Biochemist: The target is ATP-binding cassette sub-family F member 3-like from Pollicipes pollicipes, possibly just one domain of it.

Target sequence: MAARIVRDAFPHMDEDLFQYVEGVLDSGEEFESGDDVYEAIGGIVEQVAGDDSEHVVRLLCDRVMAQLRVSAPDGHQVANGGRKRLEGA

Starting minibinder: PSRVILITVKIYDGDELLDSFTAQIPEEDARKVLRQLKRMEKFLRRKGLRIVVTVDEDAPEEEFEELSAEDVIRMLARILFRILRRRRRR

A model of the two together, with the target as the first chain:
Amino acid sequence: MAARIVRDAFPHMDEDLFQYVEGVLDSGEEFESGDDVYEAIGGIVEQVAGDDSEHVVRLLCDRVMAQLRVSAPDGHQVANGGRKRLEGA
Amino acid sequence: PSRVILITVKIYDGDELLDSFTAQIPEEDARKVLRQLKRMEKFLRRKGLRIVVTVDEDAPEEEFEELSAEDVIRMLARILFRILRRRRRR
């Protein structure tokens, strides 16, 4: 599912390049930060995003990392996706 | 020591050399470059391609400019793009 973030940002991305990105993100590698994701896929994504796109691609990689944390096998919803207890109203 | 190393990457389809790349990188950057090469190897193997990596620490030649790991990773991305484009023309 994390690779979908890349597809959604660049819907016209070359399918073979997307398969590489998807393969890296689904490989079971442990990524610790958006910088790790950028190091792994950033150069490929920049081929699609064009010149002067590093900032945009790094932000994309941060979003990918956030999704990877949610999807990790032993990652519970650390963002406390449970409801805040709303009393009344 | 903090020296440069020479890395040569060759990508084959069977016995046919599709592309190659040689660069000098700082020794402390080798881990990042090798990690990226492992990612590429897994992908290329799925496509039926083979990658060969050679590392030389003994006598780096000055005729290769020293590149950072980030520069090498960008060059590897370009090589991957070129190979994938060529195979799509079928």

Structural biologist: Every structure and binding change here is computed from modelled interfaces, not measured.

Biochemist: Take Phe43→Leu/Phe81→Leu/Leu84→Tyr. On the target, Phe43 rests against Gln19 and Tyr20, Phe81 against Leu17, and Leu84 against Asp16. Does this mutant bind more or less avidly?

Structural biologist: Far less avidly, the predictions say. It finds no reliable placement on the target. Losing both aromatic rings may remove important packing, but the blame cannot be divided among the mutations.

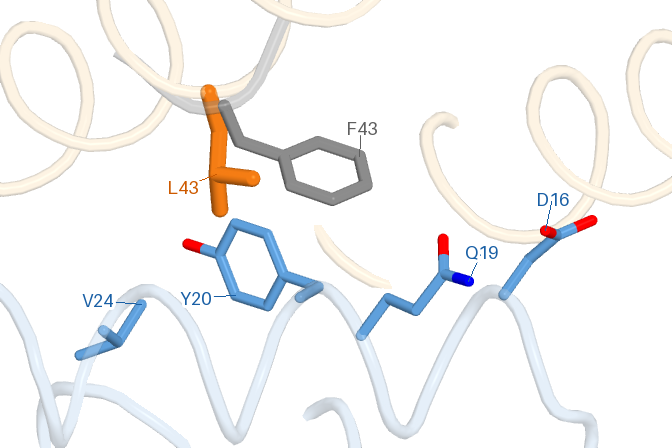
Phe43→Leu near target Asp16, Gln19, Tyr20 and Val24, with the old side chain gray, the new one orange and target residues blue. Here and below, any dashes link polar atoms that lie close in one sampled model; only those that persist from model to model count as bonds in the text.

Biochemist: Next is Arg39→Gln/Leu84→Tyr/Arg88→Ala. Arg39 lies against target Val24 and Ala40 and forms a salt bridge with Glu29. Leu84 touches target Asp16, while Arg88 pairs with Asp14 and Asp16. Which way does binding move?

Structural biologist: Downward in the model. The binder docks differently, with Gln39 hydrogen-bonding to target Tyr38, Tyr84 meeting Tyr20 and Val24, and Ala88 making no lasting contact. The arginines probably help position it on this acidic surface.

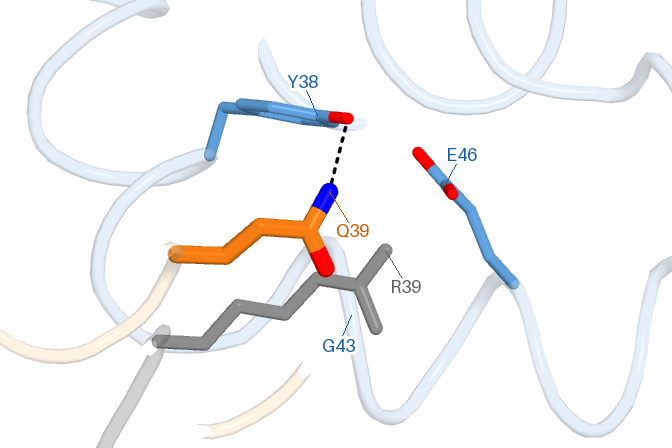
Arg39→Gln with target Tyr38, Gly43 and Glu46.

Biochemist: Imagine Lys32→Arg/Arg74→Lys. Lys32 leans on target Glu39, and Arg74 only grazes Tyr38, Glu46 and Glu54. How would affinity compare?

Structural biologist: Predicted affinity is higher, so this becomes the parent sequence. Arg32 forms a salt bridge with target Glu39, while Lys74 hydrogen-bonds to Tyr38 and pairs with Glu54. Binder Ile73 now reaches target Glu39 and Phe81 reaches Gln47, though Gln36 loses its hydrogen bond to Tyr20. Both charges stay positive, so side-chain reach and shape presumably explain the gain.

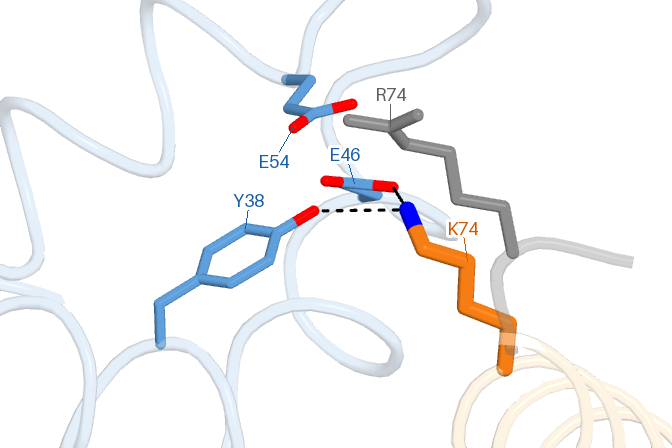
Arg74→Lys with target Tyr38, Glu46 and Glu54.

Biochemist: Consider Phe43→Val/Ile73→Thr/Leu84→Ala. These binder residues touch, respectively, target Gln19 and Tyr20, Glu39, and Asp16. Is the mutant going to bind worse?

Structural biologist: Yes, it is expected to bind much worse. The binder slides, putting Val43 against target Gly23 and Thr73 against Ile44, with Ala84 out of contact. Binder Lys74 loses its salt bridge, and Glu70 approaches the similarly charged target Glu46. The smaller side chains probably cannot hold the helices in register.

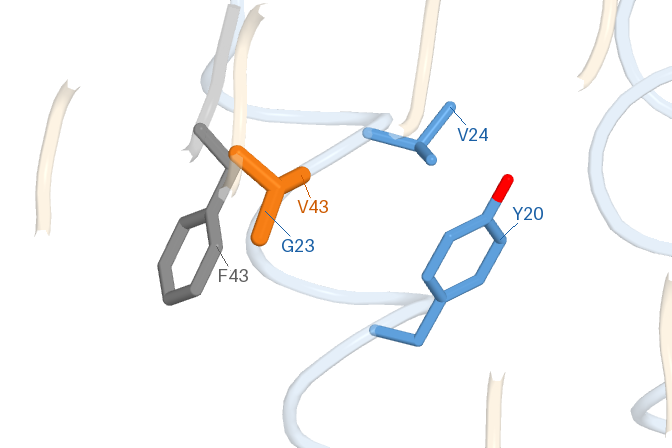
Phe43→Val with target Tyr20, Gly23 and Val24.

Biochemist: In the second helix, Phe81 contacts target Leu17 and Gln47. Does Phe81→Met alone make a better binder?

Structural biologist: No, a far worse one by prediction. Met81 keeps target Leu17 but misses Gln47. Despite some new contacts elsewhere, the salt bridges from binder Arg35 to target Glu29 and from Lys74 to Glu54 disappear. A broad, rigid ring seems to brace the interface better than a flexible chain.

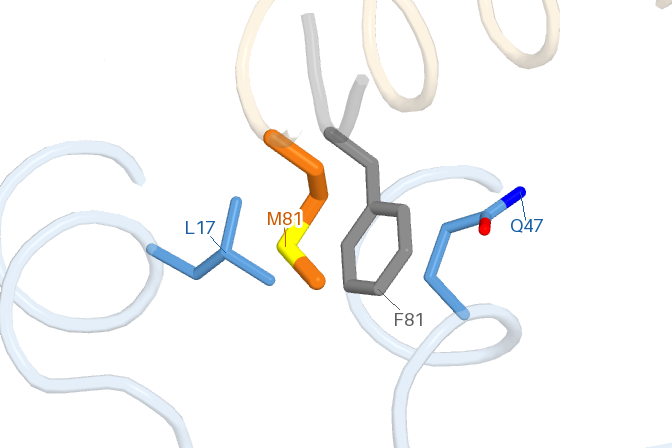
Phe81→Met with target Leu17 and Gln47.

Biochemist: Now Arg32→Tyr/Gln36→Ala/Lys42→Ile, all in the first helix. Arg32 pairs with target Glu39, Gln36 hydrogen-bonds to the backbone of target Ala40, and Lys42 has no regular partner. Is binding more or less avid?

Structural biologist: Much less avid, as modelled. Tyr32 merely brushes target Glu39, Ala36 hardly reaches Tyr20, and Ile42 stays off the interface. Packing by binder Met40, Ile73 and Leu80 also suffers. The likely cost is polar anchoring, since tyrosine has no positive charge and alanine's side chain cannot hydrogen-bond.

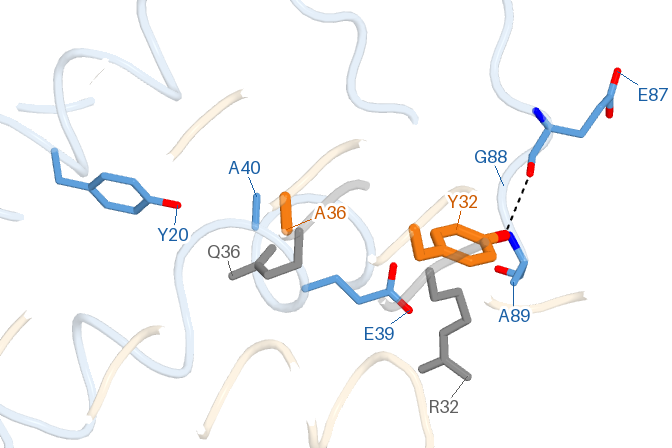
Arg32→Tyr/Gln36→Ala with target residues including Tyr20, Glu39 and Ala40.

Biochemist: In Arg32→Lys/Arg39→Gln, the original arginines pair with target Glu39 and Glu29, respectively. What is the direction of any change?

Structural biologist: Computed binding falls steeply. The binder adopts another orientation, with Lys32 disengaged and Gln39 against target Gly43. Lysine at 32 is compatible with the starting interface, so I suspect the lost charge at 39 more, although this mutant doesn't isolate it.

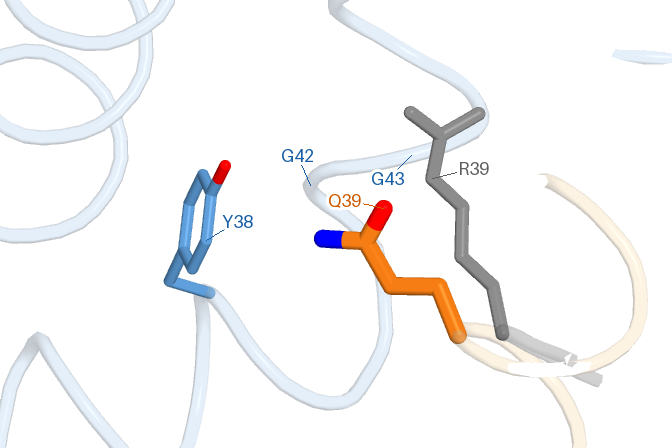
Arg39→Gln with target Tyr38, Gly42 and Gly43.

Biochemist: Suppose the only differences are Arg32→Lys/Ala77→Ser. Arg32 has its salt bridge to target Glu39, and Ala77 nestles against target Gly43 and Ile44. How does affinity compare?

Structural biologist: It is predicted to be lower than the parent's. Lys32 keeps the salt bridge and Ser77 keeps the same neighbours, so the contacts don't explain the drop. A hydroxyl may be unwelcome in that snug, nonpolar spot, or lysine may be the poorer partner.

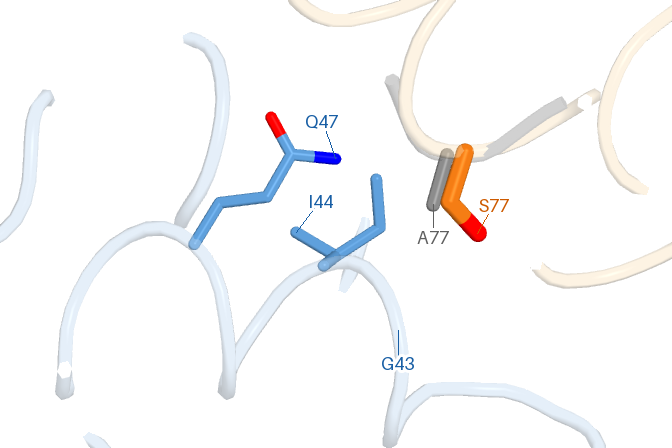
Ala77→Ser with target Gly43, Ile44 and Gln47.

Biochemist: What about Arg32→Gln/Arg39→Met/Glu41→Leu? The arginines engage target Glu39 and Glu29, while binder Glu41 has no stable contact. Will it bind worse?

Structural biologist: Yes, far worse in the prediction. The docking changes, Met39 lands on target Tyr38 and Gly43, and neither Gln32 nor Leu41 engages the target. Neutral side chains cannot replace the salt bridges that apparently orient this helix.

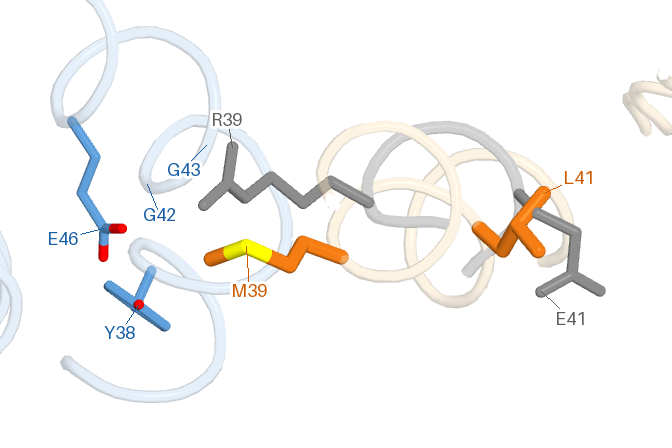
Arg39→Met/Glu41→Leu with target Tyr38, Gly42, Gly43 and Glu46.

Biochemist: Then there is Met40→Tyr/Leu84→Arg/Arg88→Trp. Met40 touches target Tyr20, Leu84 touches Asp16, and Arg88 pairs with Asp14 and Asp16. Is this a better binder?

Structural biologist: No, it is modelled as much worse, with no dependable bound arrangement. Tryptophan cannot form salt bridges to the aspartates, and an arginine one turn earlier may be badly placed to take over. The individual effects remain unresolved.

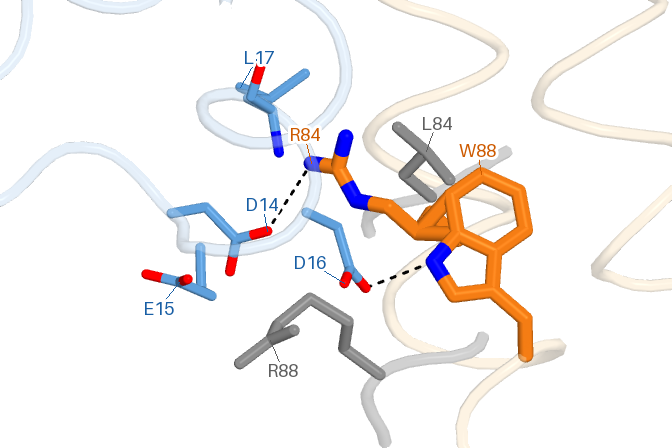
Leu84→Arg/Arg88→Trp with target Asp14, Glu15, Asp16 and Leu17.

Biochemist: Take Met40→Tyr by itself, again replacing the methionine beside target Tyr20. Does it bind more or less avidly?

Structural biologist: More avidly, the model suggests, and it becomes the parent sequence. Tyr40 spans target Tyr20 and Ile44. Binder Gln36 regains its hydrogen bond to Tyr20 and Phe81 reaches target Asp14, although Leu80 loses Tyr20 and Ile44, and Arg32 sits less closely against Glu39. The ring probably fills this hydrophobic patch better. That points to the mutations at 84 and 88 as the previous mutant's problem.

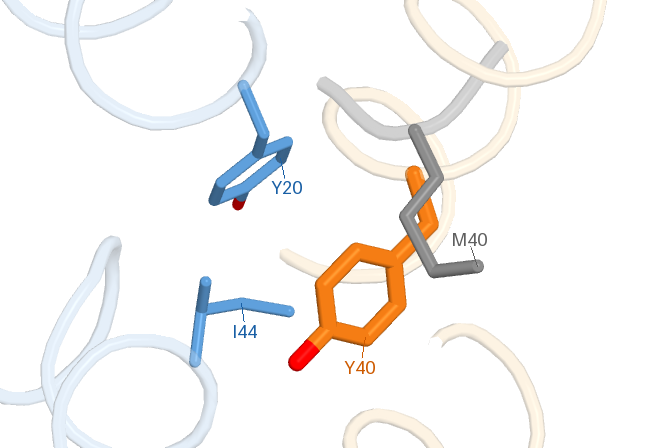
Met40→Tyr with target Tyr20 and Ile44.

Biochemist: For Pro60→Asp/Phe81→Met, Pro60 is a loop residue off the interface, and Phe81 now touches target Asp14, Leu17 and Gln47. Which way does binding go?

Structural biologist: Predicted binding deteriorates. Met81 retains target Leu17 and Gln47 but loses Asp14, while Asp60 finds no partner. Binder Arg32 settles back against Glu39, which isn't enough. As before, methionine seems to cover less surface than the ring, though Asp60 could contribute.

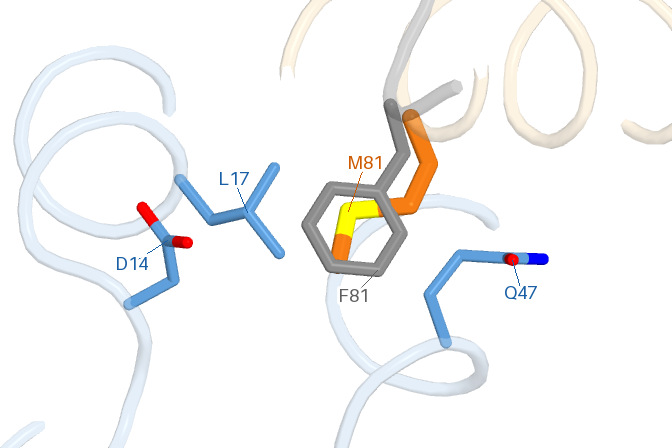
Phe81→Met with target Asp14, Leu17 and Gln47.

Biochemist: Picture just Arg39→Leu. The arginine lies along target Tyr20, Val24 and Ala40 and pairs with Glu29. How would affinity compare?

Structural biologist: Expected affinity is far lower, and no convincing complex emerges. This isolates position 39. Arginine offers both a long hydrocarbon stem for packing and a charged tip for target Glu29. Leucine, methionine and glutamine all lack that combination, which plausibly explains why every mutant carrying them here falls behind.

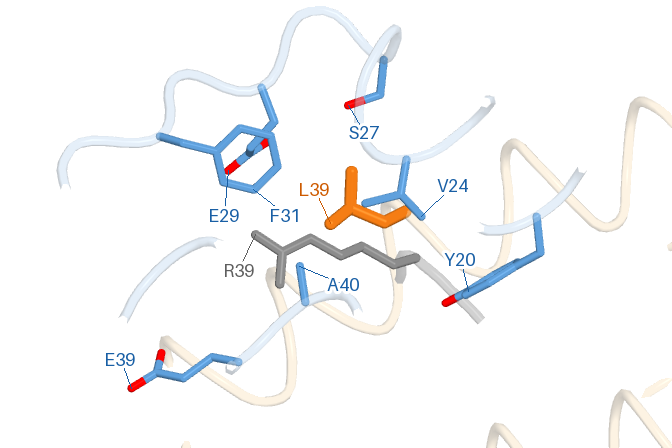
Arg39→Leu with target residues including Tyr20, Val24, Glu29 and Ala40.

Biochemist: Met75 sits in the second helix without a consistent target contact. Is Met75→Leu going to bind worse?

Structural biologist: No, about equally, according to the prediction, so the parent sequence stays. Leu75 doesn't engage the target either. Exchanging similar hydrophobic, helix-friendly residues away from the interface probably disturbs little.

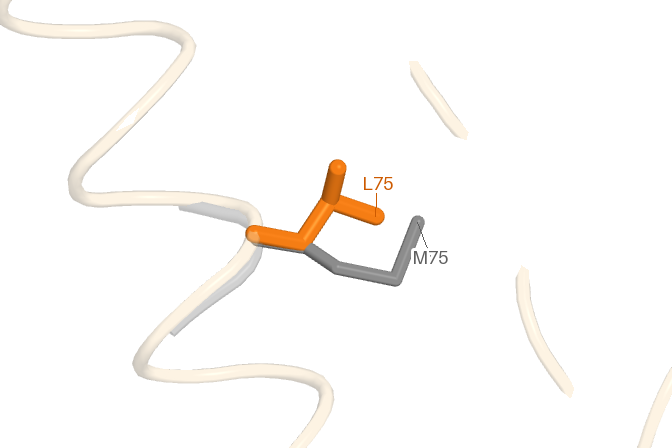
Met75→Leu, with no target residue near enough to show.

Biochemist: Next, Ile51→Leu/Glu70→Leu/Leu84→Val. Ile51 is in a strand off the interface, Glu70 pairs with target Arg58 while lying near the negative Glu54, and Leu84 just skims Asp16. Does that make a better binder?

Structural biologist: No, the computed result is far worse. None of the new residues holds a target contact, and the binder shifts. Its Phe43 and Lys47 lose target Gln19, and Lys74 no longer lies against Tyr38. The salt bridge to Arg58 may outweigh the nearby repulsion, but valine's poor fit to helices or altered packing at 51 could also matter.

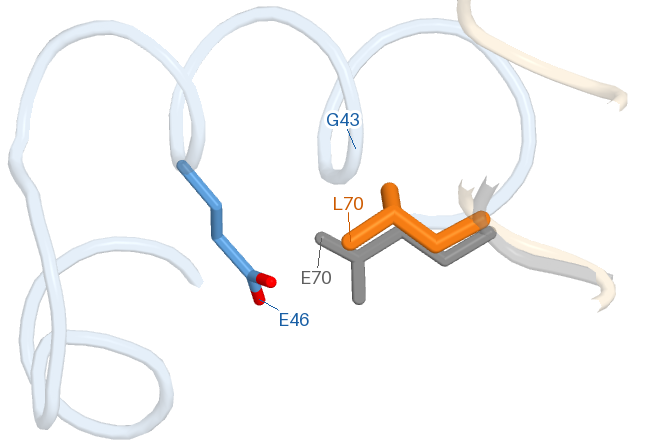
Glu70→Leu with target Gly43 and Glu46.

Biochemist: Consider Pro1→Ser/Ile25→Val/Pro60→Val, at the binder's terminus, in a strand and in a loop. None has a persistent target contact. Is binding more or less avid?

Structural biologist: More avid in the model, and all three mutations carry forward. The new residues also stay off the interface, while binder Arg32 regains close packing with target Glu39. The contacts explain little here; a subtle adjustment of the scaffold is possible.

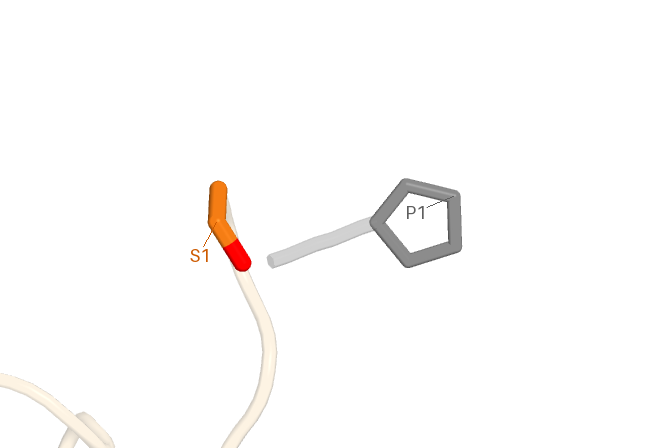
Pro1→Ser, with no target residue within drawing distance.

Biochemist: Which design is best overall?

Structural biologist: That last mutant, carrying Pro1→Ser/Ile25→Val/Lys32→Arg/Met40→Tyr/Pro60→Val/Arg74→Lys. It is predicted to bind far better than the starting design, through a confidently modelled interface.

Final sequence: SSRVILITVKIYDGDELLDSFTAQVPEEDARRVLRQLKRYEKFLRRKGLRIVVTVDEDAVEEEFEELSAEDVIKMLARILFRILRRRRRR

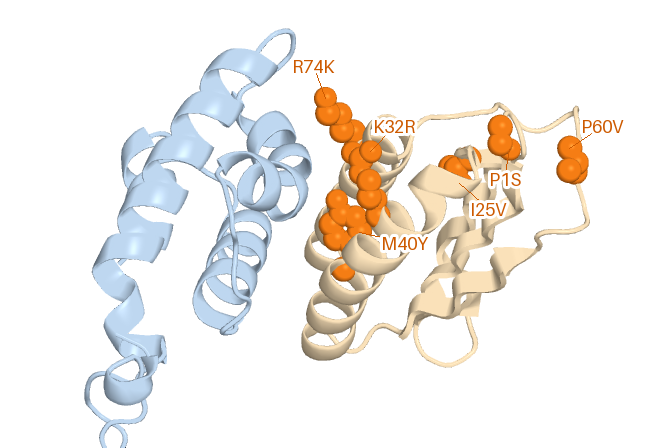
The final complex, with the target pale blue, the binder pale orange and side chains differing from the start as orange spheres.

Biochemist: So what does this target want from a binder?

Structural biologist: The predictions favor two helices presenting an aromatic centre ringed by mostly positive charges. Binder Tyr40 covers target Tyr20 and Ile44, Phe43 meets Gln19 and Tyr20, and Phe81 spans Asp14, Leu17 and Gln47. Small, nonpolar Ala77 fits against target Gly43 and Ile44.

Around that centre, binder Arg39 pairs with target Glu29, Arg32 with Glu39, Lys74 with Glu54, Lys47 with Asp16, and Arg88 with Asp14 and Asp16. Binder Glu70 answers target Arg58, and Gln36 hydrogen-bonds to Tyr20 and the Ala40 backbone.

The clearest single-mutation evidence favors tyrosine at binder position 40 and argues against replacing Arg39 with leucine or Phe81 with methionine. Combined mutants also suggest avoiding a smaller residue at 43, a polar one at 77, neutral ones at 32, 70 and 88, and changes to Gln36 or Leu84.